# Editing a nanobody against a YmaF family protein

The target is a YmaF family protein from Eubacteriales, possibly a single domain of it: MPNSINDVSQSKQQLKCTGTQTHVHEFEQSTKLAEEGDDRHNHRVAGVTSEVIPIPGTNNHVHAILSNTDFLDHHHEIGVTTGPNIPIPGTNKHVHVVSGATTIDDGHNHNFLFTTQIDSPLV

The starting nanobody (VHH), numbered sequentially along its chain: EVKLVESGGGLVQPGGSLRLSCAASGSIDIFNYIGWYRQTPGKQRDLVADINRIGLALYGDSVKGRFTISRDNTKNTVYLQMNSLKPEDTAVYYCYGLLSNARVYWGQGTQVTVSS

Predicted starting complex, target first:
Amino acid sequence: MPNSINDVSQSKQQLKCTGTQTHVHEFEQSTKLAEEGDDRHNHRVAGVTSEVIPIPGTNNHVHAILSNTDFLDHHHEIGVTTGPNIPIPGTNKHVHVVSGATTIDDGHNHNFLFTTQIDSPLV
Amino acid sequence: EVKLVESGGGLVQPGGSLRLSCAASGSIDIFNYIGWYRQTPGKQRDLVADINRIGLALYGDSVKGRFTISRDNTKNTVYLQMNSLKPEDTAVYYCYGLLSNARVYWGQGTQVTVSS
Repeated sequence: MPNSINDVSQSKQQLKCTGTQTHVHEFEQSTKLAEEGDDRHNHRVAGVTSEVIPIPGTNNHVHAILSNTDFLDHHHEIGVTTGPNIPIPGTNKHVHVVSGATTIDDGHNHNFLFTTQIDSPLV
Repeated sequence: EVKLVESGGGLVQPGGSLRLSCAASGSIDIFNYIGWYRQTPGKQRDLVADINRIGLALYGDSVKGRFTISRDNTKNTVYLQMNSLKPEDTAVYYCYGLLSNARVYWGQGTQVTVSS
């Protein structure tokens, strides 16, 4: 694995030009159920992805998601990367699949599977 | 560190079939997505197909209906069945795996050539 690369000896100072927007995706979904009996429950999560994260060597990309679930005497966090883009036929729009598990809190976590909404470019 | 090793490439006539395999040196469950990109000289790698942990597959437009991806967790292997092959499918096919932190692992590639 070559490292990455990046020879960034000066770039740290030159990378302060953040704020260039690409596109993002909104999402809203319930996690899957966890626990048993009266403790059986799920959580809900909504938020917005990061800007584009390119997949090196390809013309494809992913996004990061860092979000909290809703609160039900505890909460969980989601920290995952989406899959690659899924084009919507007949349009110039796309979505991403998101799957994974929340962080552990209160002795358990929750699995999730959903898609984002379509990309939200600067319109 | 998990290694991905492709096999099954080769020369085939148009209309023929090939099956590629991607064997991982460890569990493929660490990948949120695992699958295949392909590359022709002078171009970036294009998505062919990938499959997530629960078996949902995504295909590139040019291969939908002709290619099928599948995974076998007991063998830590992902397969790409390629049917109705065309000359434009000629490329180096790379297995790839995507972790939840956006890190990508690539195999070394296997050549597929579709030619009469």

All structures and binding effects here are computational predictions, with no experimental measurements behind them.

## 1. Asn52Lys/Leu98Tyr

The binder's Asn52, in CDR2, grazes target Ser99 and Leu113, while Leu98, in CDR3, lightly touches target Val62 and Thr82. This mutant comes out behind the starting design in the prediction and is dropped. It has no reliable pose, so crowding by either larger side chain is only a guess.

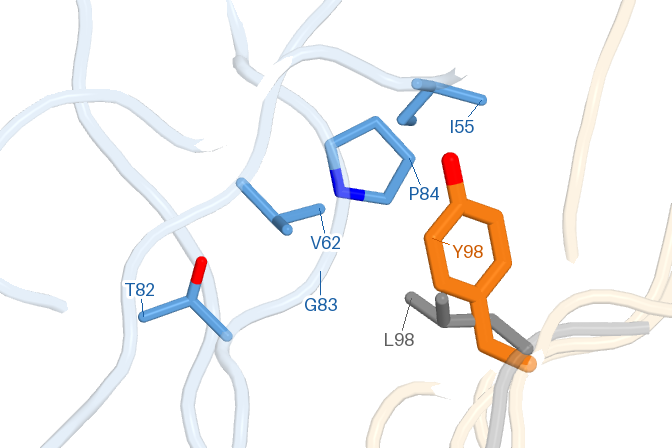
Leu98Tyr laid onto the earlier pose near target Val62 and Thr82, with the old side chain gray, the new one orange and target residues blue. Dashes in these pictures mark polar contacts in a single prediction; the text follows the consensus of the predictions, so the two can differ.

## 2. Arg53Gln/Ser100Trp

Arg53 in CDR2 has no steady contact, whereas Ser100 in CDR3 hydrogen-bonds through its backbone to target Thr81. Predicted affinity stays about level, and the starting design remains the current lead. The mutant cannot be placed confidently, so how the tryptophan would fit is unknown.

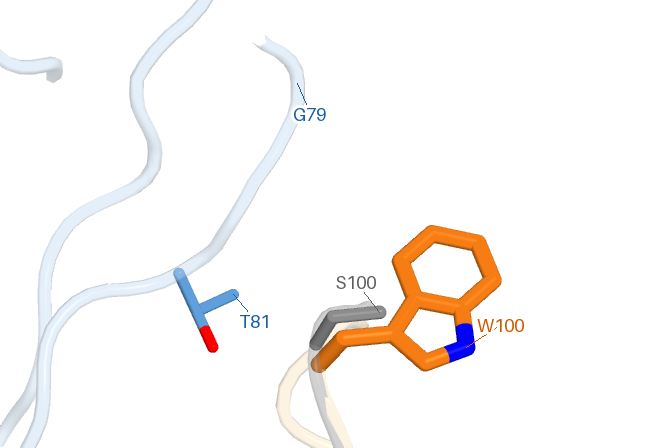
Ser100Trp with target Gly79 and Thr81.

## 3. Leu58Met

Leu58 in CDR2 rests against target Ile86. The edit is predicted to be harmless, without a gain worth keeping. Methionine is similarly hydrophobic, but the pose is too uncertain to show whether it holds the contact.

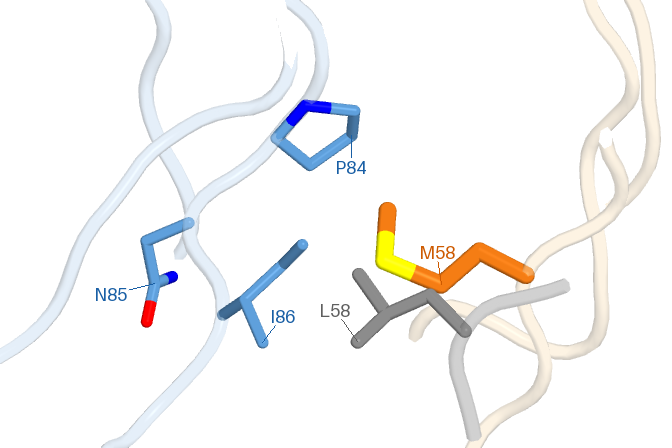
Leu58Met with target Pro84, Asn85 and Ile86.

## 4. Arg103Glu

Arg103 in CDR3 has no lasting partner on the target. Reversing its charge is expected to enhance affinity, and this mutant becomes the current lead.

Glu103 forms a salt bridge with target Lys12 and packs against Gln14. Its neighbors gain backbone hydrogen bonds too: binder Asn101 to target Gln14, Ala102 to Leu15, and Val104 to Gln13. Probably the arginine was unwelcome near the lysine, and the glutamate helps CDR3 settle along this target strand.

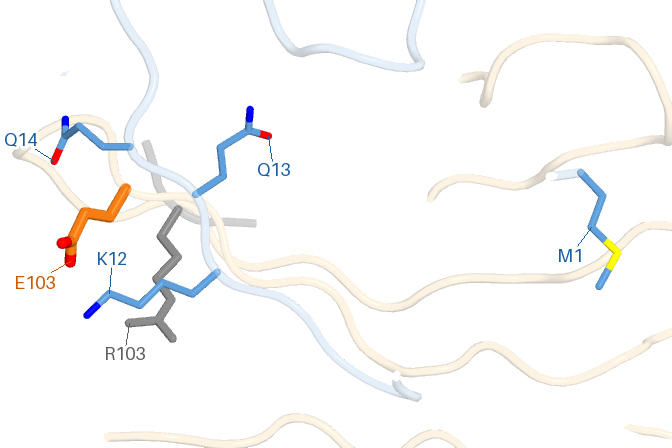
Arg103Glu with target Lys12, Gln13 and Gln14.

## 5. Glu103Asp

This edit shortens the side chain that pairs with target Lys12 and touches Gln14. Predicted affinity decreases, so glutamate stays. Asp103 makes no steady contact, and binder Asn101 loses its hydrogen bond to target Gln14. Negative charge alone seems insufficient: aspartate, one methylene shorter, probably cannot reach the lysine.

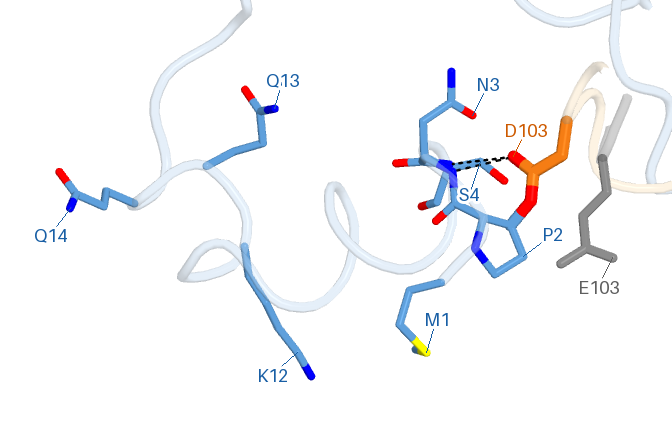
Glu103Asp with target Lys12, Gln13 and Gln14.

## 6. Leu58Val

Binder Leu58 still lies against target Ile86 in the current lead. Valine makes little difference to predicted affinity and is not adopted. It also reaches Ile86, suggesting that this contact doesn't need leucine's full length.

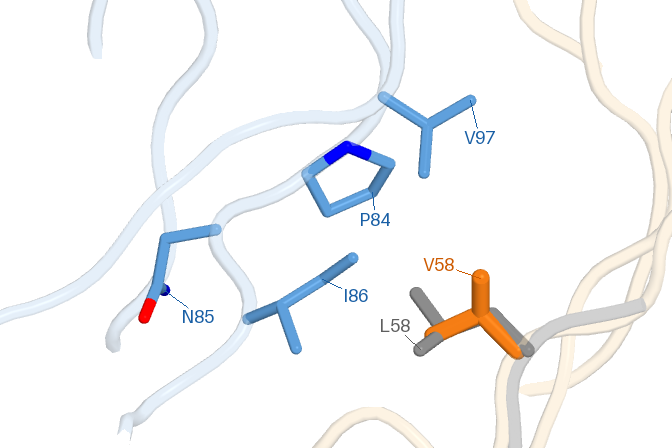
Leu58Val with target Pro84, Ile86 and Val97.

## 7. Ala102Leu

The backbone of Ala102 in CDR3 hydrogen-bonds to target Gln14, Leu15 and Thr81. The mutant comes out about even in the prediction, so alanine stays.

Leu102 adds packing against target Leu15, Ile53 and Thr81. However, its hydrogen bond to Thr81 disappears, as does the backbone pairing of binder Ser100 with that residue. The hydrophobic gain may be offset by these losses.

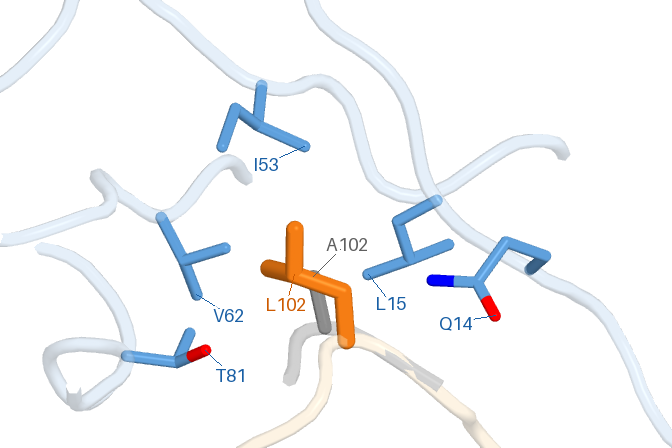
Ala102Leu with target Leu15, Ile53 and Thr81.

## 8. Ile54Leu/Ser100Thr

Ile54 in CDR2 contacts target Leu113, and Ser100 lies against target Val80 while bonding to Thr81. The pair is predicted to be harmless but no improvement, and the current lead stands. Both new residues reproduce the old contacts, as is plausible for such conservative edits.

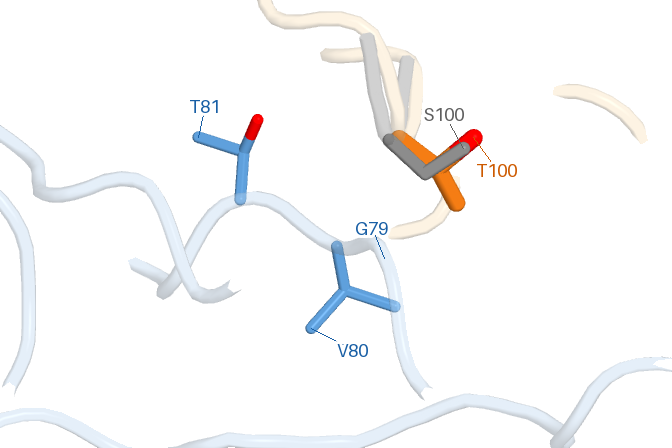
Ser100Thr with target Gly79, Val80 and Thr81.

## 9. Ser100Leu

Here Ser100, with its contacts to target Val80 and Thr81, is changed alone. Leucine is expected to reduce affinity and is rejected.

The contacts don't explain why: Leu100 keeps them all, and binder Tyr37 even gains a hydrogen bond to target Asn60. Size is not a secure explanation either, since the tryptophan mutant was neutral, albeit with a second edit and in an earlier design.

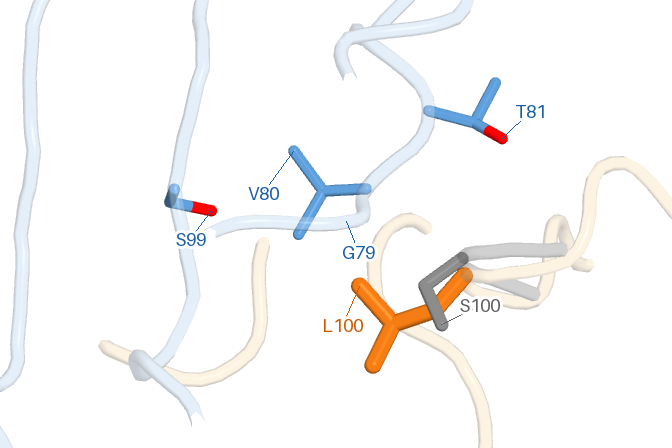
Ser100Leu with target Val80, Thr81 and Ser99.

## 10. Tyr33Asn/Ala102Glu

Tyr33 in CDR1 packs against target Thr82 and Gly83 and hydrogen-bonds to the backbone of Gly83, Val97 and Ser99. Ala102 bonds to target Gln14, Leu15 and Thr81. Predicted affinity hardly moves, and neither edit is kept.

Asn33 only brushes target Gly83 and Pro84, while Glu102 packs on Leu15 but loses the Thr81 bond. Binder Tyr37 and Trp106 gain hydrogen bonds to target Asn60 and Gln13, respectively, and binder Leu56 leaves target Val97. Either the changes cancel, or the tyrosine matters less than its contacts suggest.

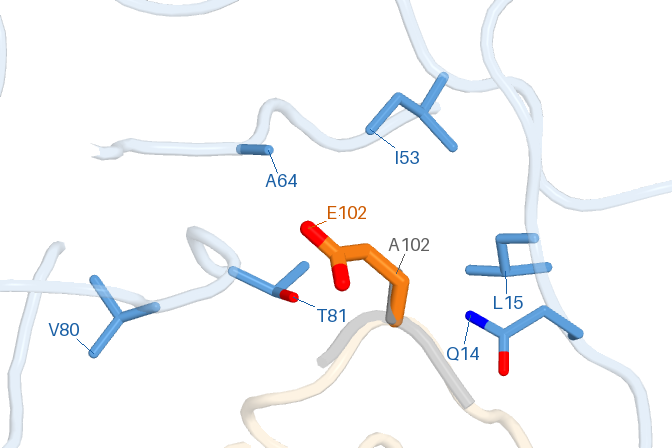
Ala102Glu with target Gln14, Leu15 and Thr81.

## 11. Leu58Phe

An aromatic ring replaces the binder leucine beside target Ile86. This mutant roughly ties with the current lead in the prediction and is set aside. Phe58 reaches target Val97 as well as Ile86, but binder Leu56 loses Val97 and Asn52 loses a hydrogen bond to target Ser99. The ring appears to trade one set of contacts for another.

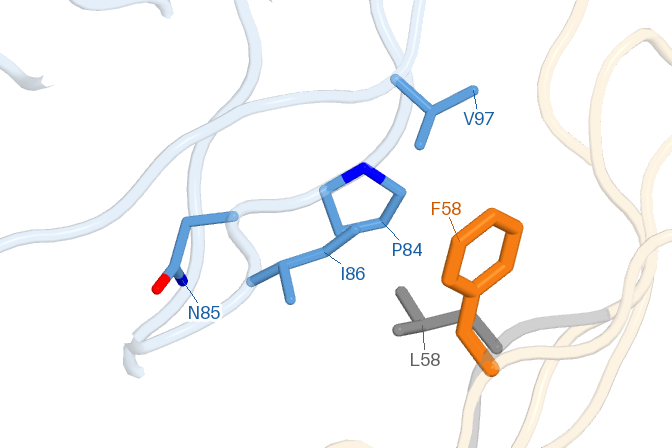
Leu58Phe with target Ile86 and Val97.

## 12. Tyr33His/Val104Ile

Tyr33 spans target Thr82, Gly83, Val97 and Ser99. Val104 in CDR3 pairs backbones with target Gln13 and packs against Gln13 and Leu15. Together the edits are predicted to be helpful, and both enter the current lead.

His33 retains only the packing and backbone hydrogen bond at target Gly83, while Ile104 keeps valine's partners. A smaller ring may sit more comfortably, or isoleucine may fill the space by Leu15 better. Neither edit appears alone, so the credit cannot be assigned.

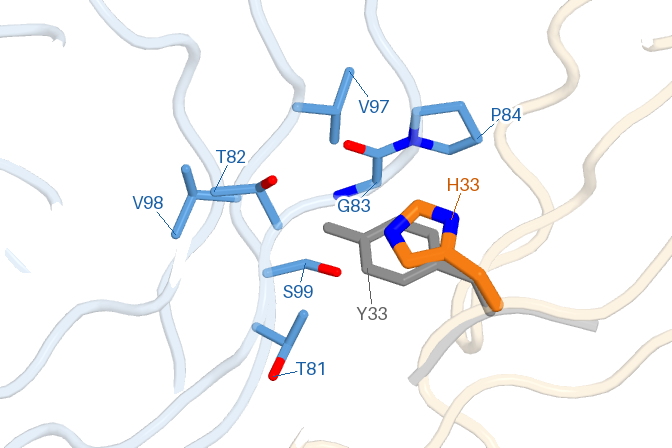
Tyr33His with target Thr82, Gly83, Val97 and Ser99.

## 13. Asn52Ile

Binder Asn52 now makes only glancing contact with target Val97, Ser99 and Leu113. With isoleucine, predicted affinity increases, giving a new current lead.

Ile52 itself just skims Ser99 and Leu113. Binder His33 gains packing on target Val97, while Ile54 loosens from target Leu113 and Gln108 from target Gln10. These shifts don't clearly explain the gain. A nonpolar residue may suit this largely hydrophobic patch, which would also fit the setback with the lysine-containing mutant.

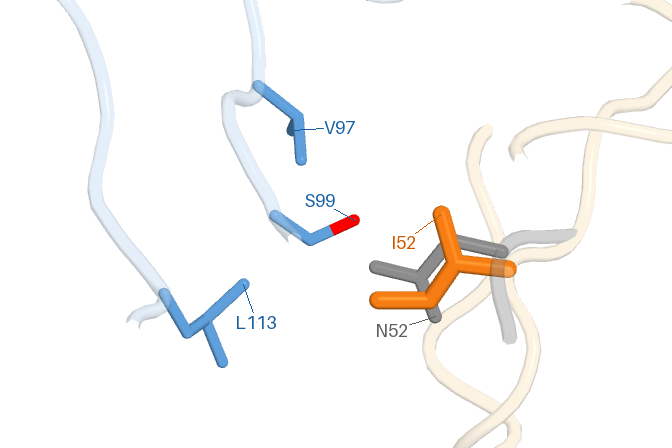
Asn52Ile with target Val97, Ser99 and Leu113.

## 14. Asn32Gln/Leu58Ala

Asn32 in CDR1 hydrogen-bonds to the target backbone at Thr81 and Ser99, and Leu58 contacts target Ile86. The pair is predicted to be harmful and is discarded.

Gln32 keeps the Ser99 bond but misses Thr81. Ala58 still touches Ile86, and binder His33 picks up target Pro84. Glutamine may be too long to bridge the two backbone sites, though alanine's smaller surface could also be responsible.

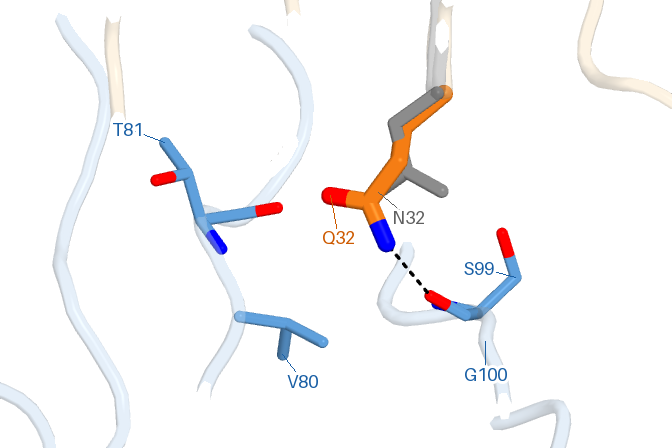
Asn32Gln with target Thr81 and Ser99.

## 15. Leu58Asn

This time a polar side chain replaces the binder leucine facing target Ile86. Predicted affinity is essentially unchanged, and leucine is retained. Asn58 still packs on Ile86; binder His33 gains target Pro84, and Asn32 loses its bond to target Ser99. Position 58 apparently need not even be hydrophobic.

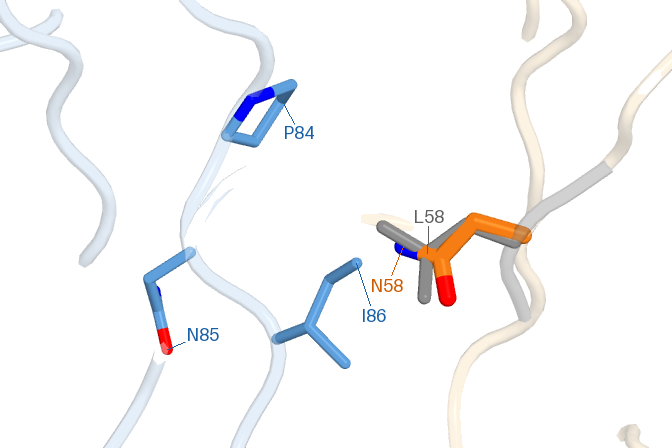
Leu58Asn with target Pro84, Asn85 and Ile86.

## 16. Ile54Asp

In the current lead, binder Ile54 has only marginal contact with target Leu113. The mutant comes out neither ahead nor behind in the prediction and is not carried forward.

Asp54 forms a salt bridge with target Lys32, while binder Ile52 packs on target Leu113 and Leu58 on target Val97. The charge pair may only repay the cost of stripping water from it, so a new salt bridge is no guarantee of progress.

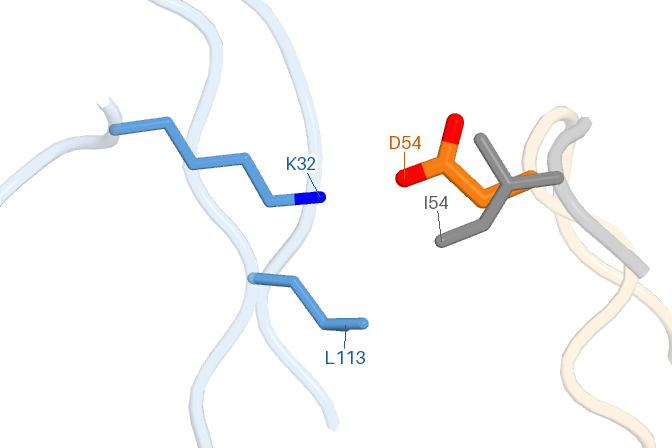
Ile54Asp with target Lys32 and Leu113.

## 17. Ala102Val

Binder Ala102 pairs backbones with target Leu15 and both bonds to and packs against Thr81. Valine comes out behind in the prediction, so alanine remains.

On paper the contacts grow: Val102 keeps those hydrogen bonds, adds one to target Gln14, and packs on Leu15 and Ile53. Binder Leu99 and Glu103 also gain contacts with target Thr81 and Gln14, respectively. Since the larger leucine and glutamate were tolerated in earlier designs, valine's branching next to the backbone is a likelier problem than its bulk.

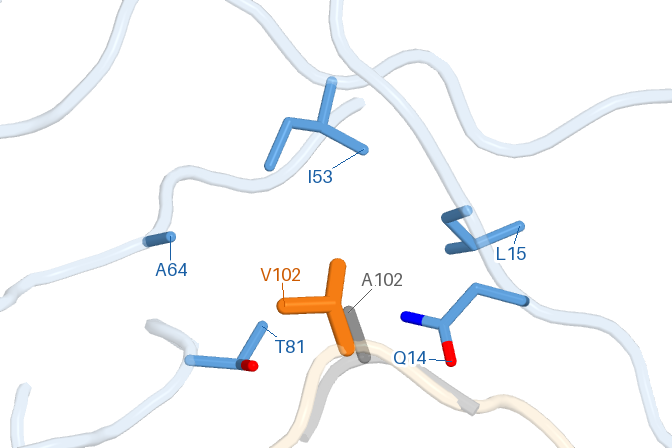
Ala102Val with target Leu15, Ile53 and Thr81.

## 18. Asp50Lys/Tyr96Asp

Asp50 in CDR2 packs against target Pro84, which Tyr96, at the base of CDR3, touches lightly. Predicted affinity decreases sharply, and the mutant is rejected. No dependable pose emerges. Reversing one charge and replacing an aromatic ring with another charge may disrupt the surface that receives the proline, or the nanobody's own packing; the two edits cannot be separated.

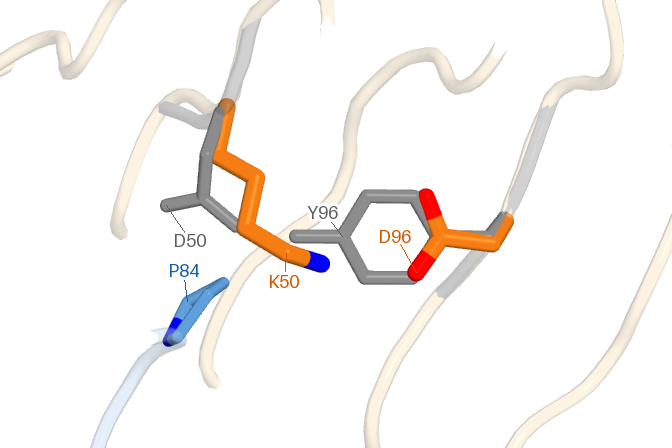
Asp50Lys/Tyr96Asp laid onto the earlier pose, with target Pro84.

## 19. Ile34Val

Ile34 in CDR1 makes no consistent contact with the target. Trimming it is predicted to be harmless but brings no benefit, so the current lead is kept. Val34 has no steady contact either. Binder Gln44 and Asp46 gain hydrogen bonds to target Thr58 and Asn59, respectively, while His33 loses target Val97, apparently to no net effect.

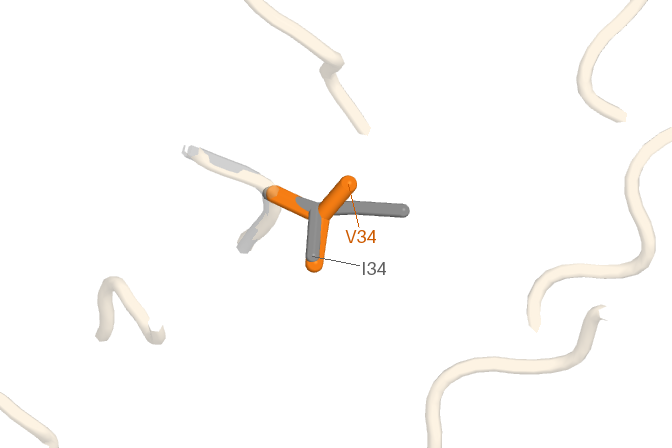
Ile34Val, with no target residue close enough to draw.

## The best design and what the target favors

The best design carries Tyr33His/Asn52Ile/Arg103Glu/Val104Ile and comes out far ahead of the start in the prediction, with a moderately confident interface.

Its sequence is: EVKLVESGGGLVQPGGSLRLSCAASGSIDIFNHIGWYRQTPGKQRDLVADIIRIGLALYGDSVKGRFTISRDNTKNTVYLQMNSLKPEDTAVYYCYGLLSNAEIYWGQGTQVTVSS

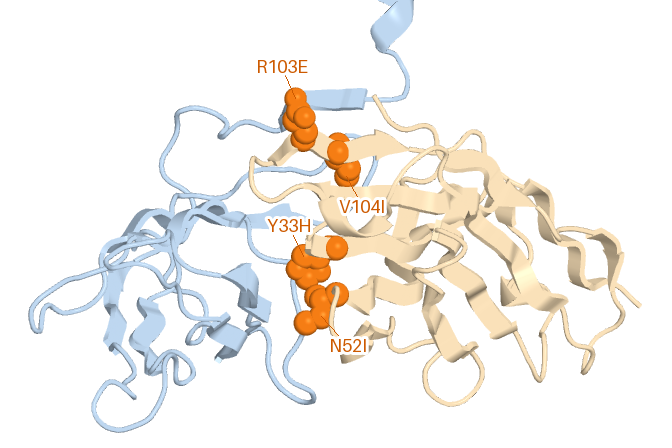
The final complex, with the target pale blue, the binder pale orange and side chains that differ from the start as orange spheres.

The predictions favor a CDR3 whose backbone pairs with the target at Ser11, Gln13 and Leu15, using binder Trp106, Ile104 and Ala102, and at Thr81, using Ser100. The clearest side-chain preference is glutamate at 103, with the charge and reach to meet target Lys12. Serine or threonine suits position 100, alanine is sufficient at 102, and hydrophobic isoleucine fits at 104.

Elsewhere they favor isoleucine at 52, near target Leu113, and histidine at 33, against target Gly83, though histidine's gain is shared with Ile104. Asn32 bridges target Thr81 and Ser99, Leu47 and Asp50 receive target Pro84, and framework Tyr37, Gln44 and Arg45 hold the target loop from Gly57 to Asn60. Positions 54 and 58 accept varied chemistry with little predicted reward.

The predictions argue against arginine or aspartate at 103, leucine at 100 and valine at 102. They also disfavor the pairs Asn52Lys/Leu98Tyr, Asn32Gln/Leu58Ala and, above all, Asp50Lys/Tyr96Asp.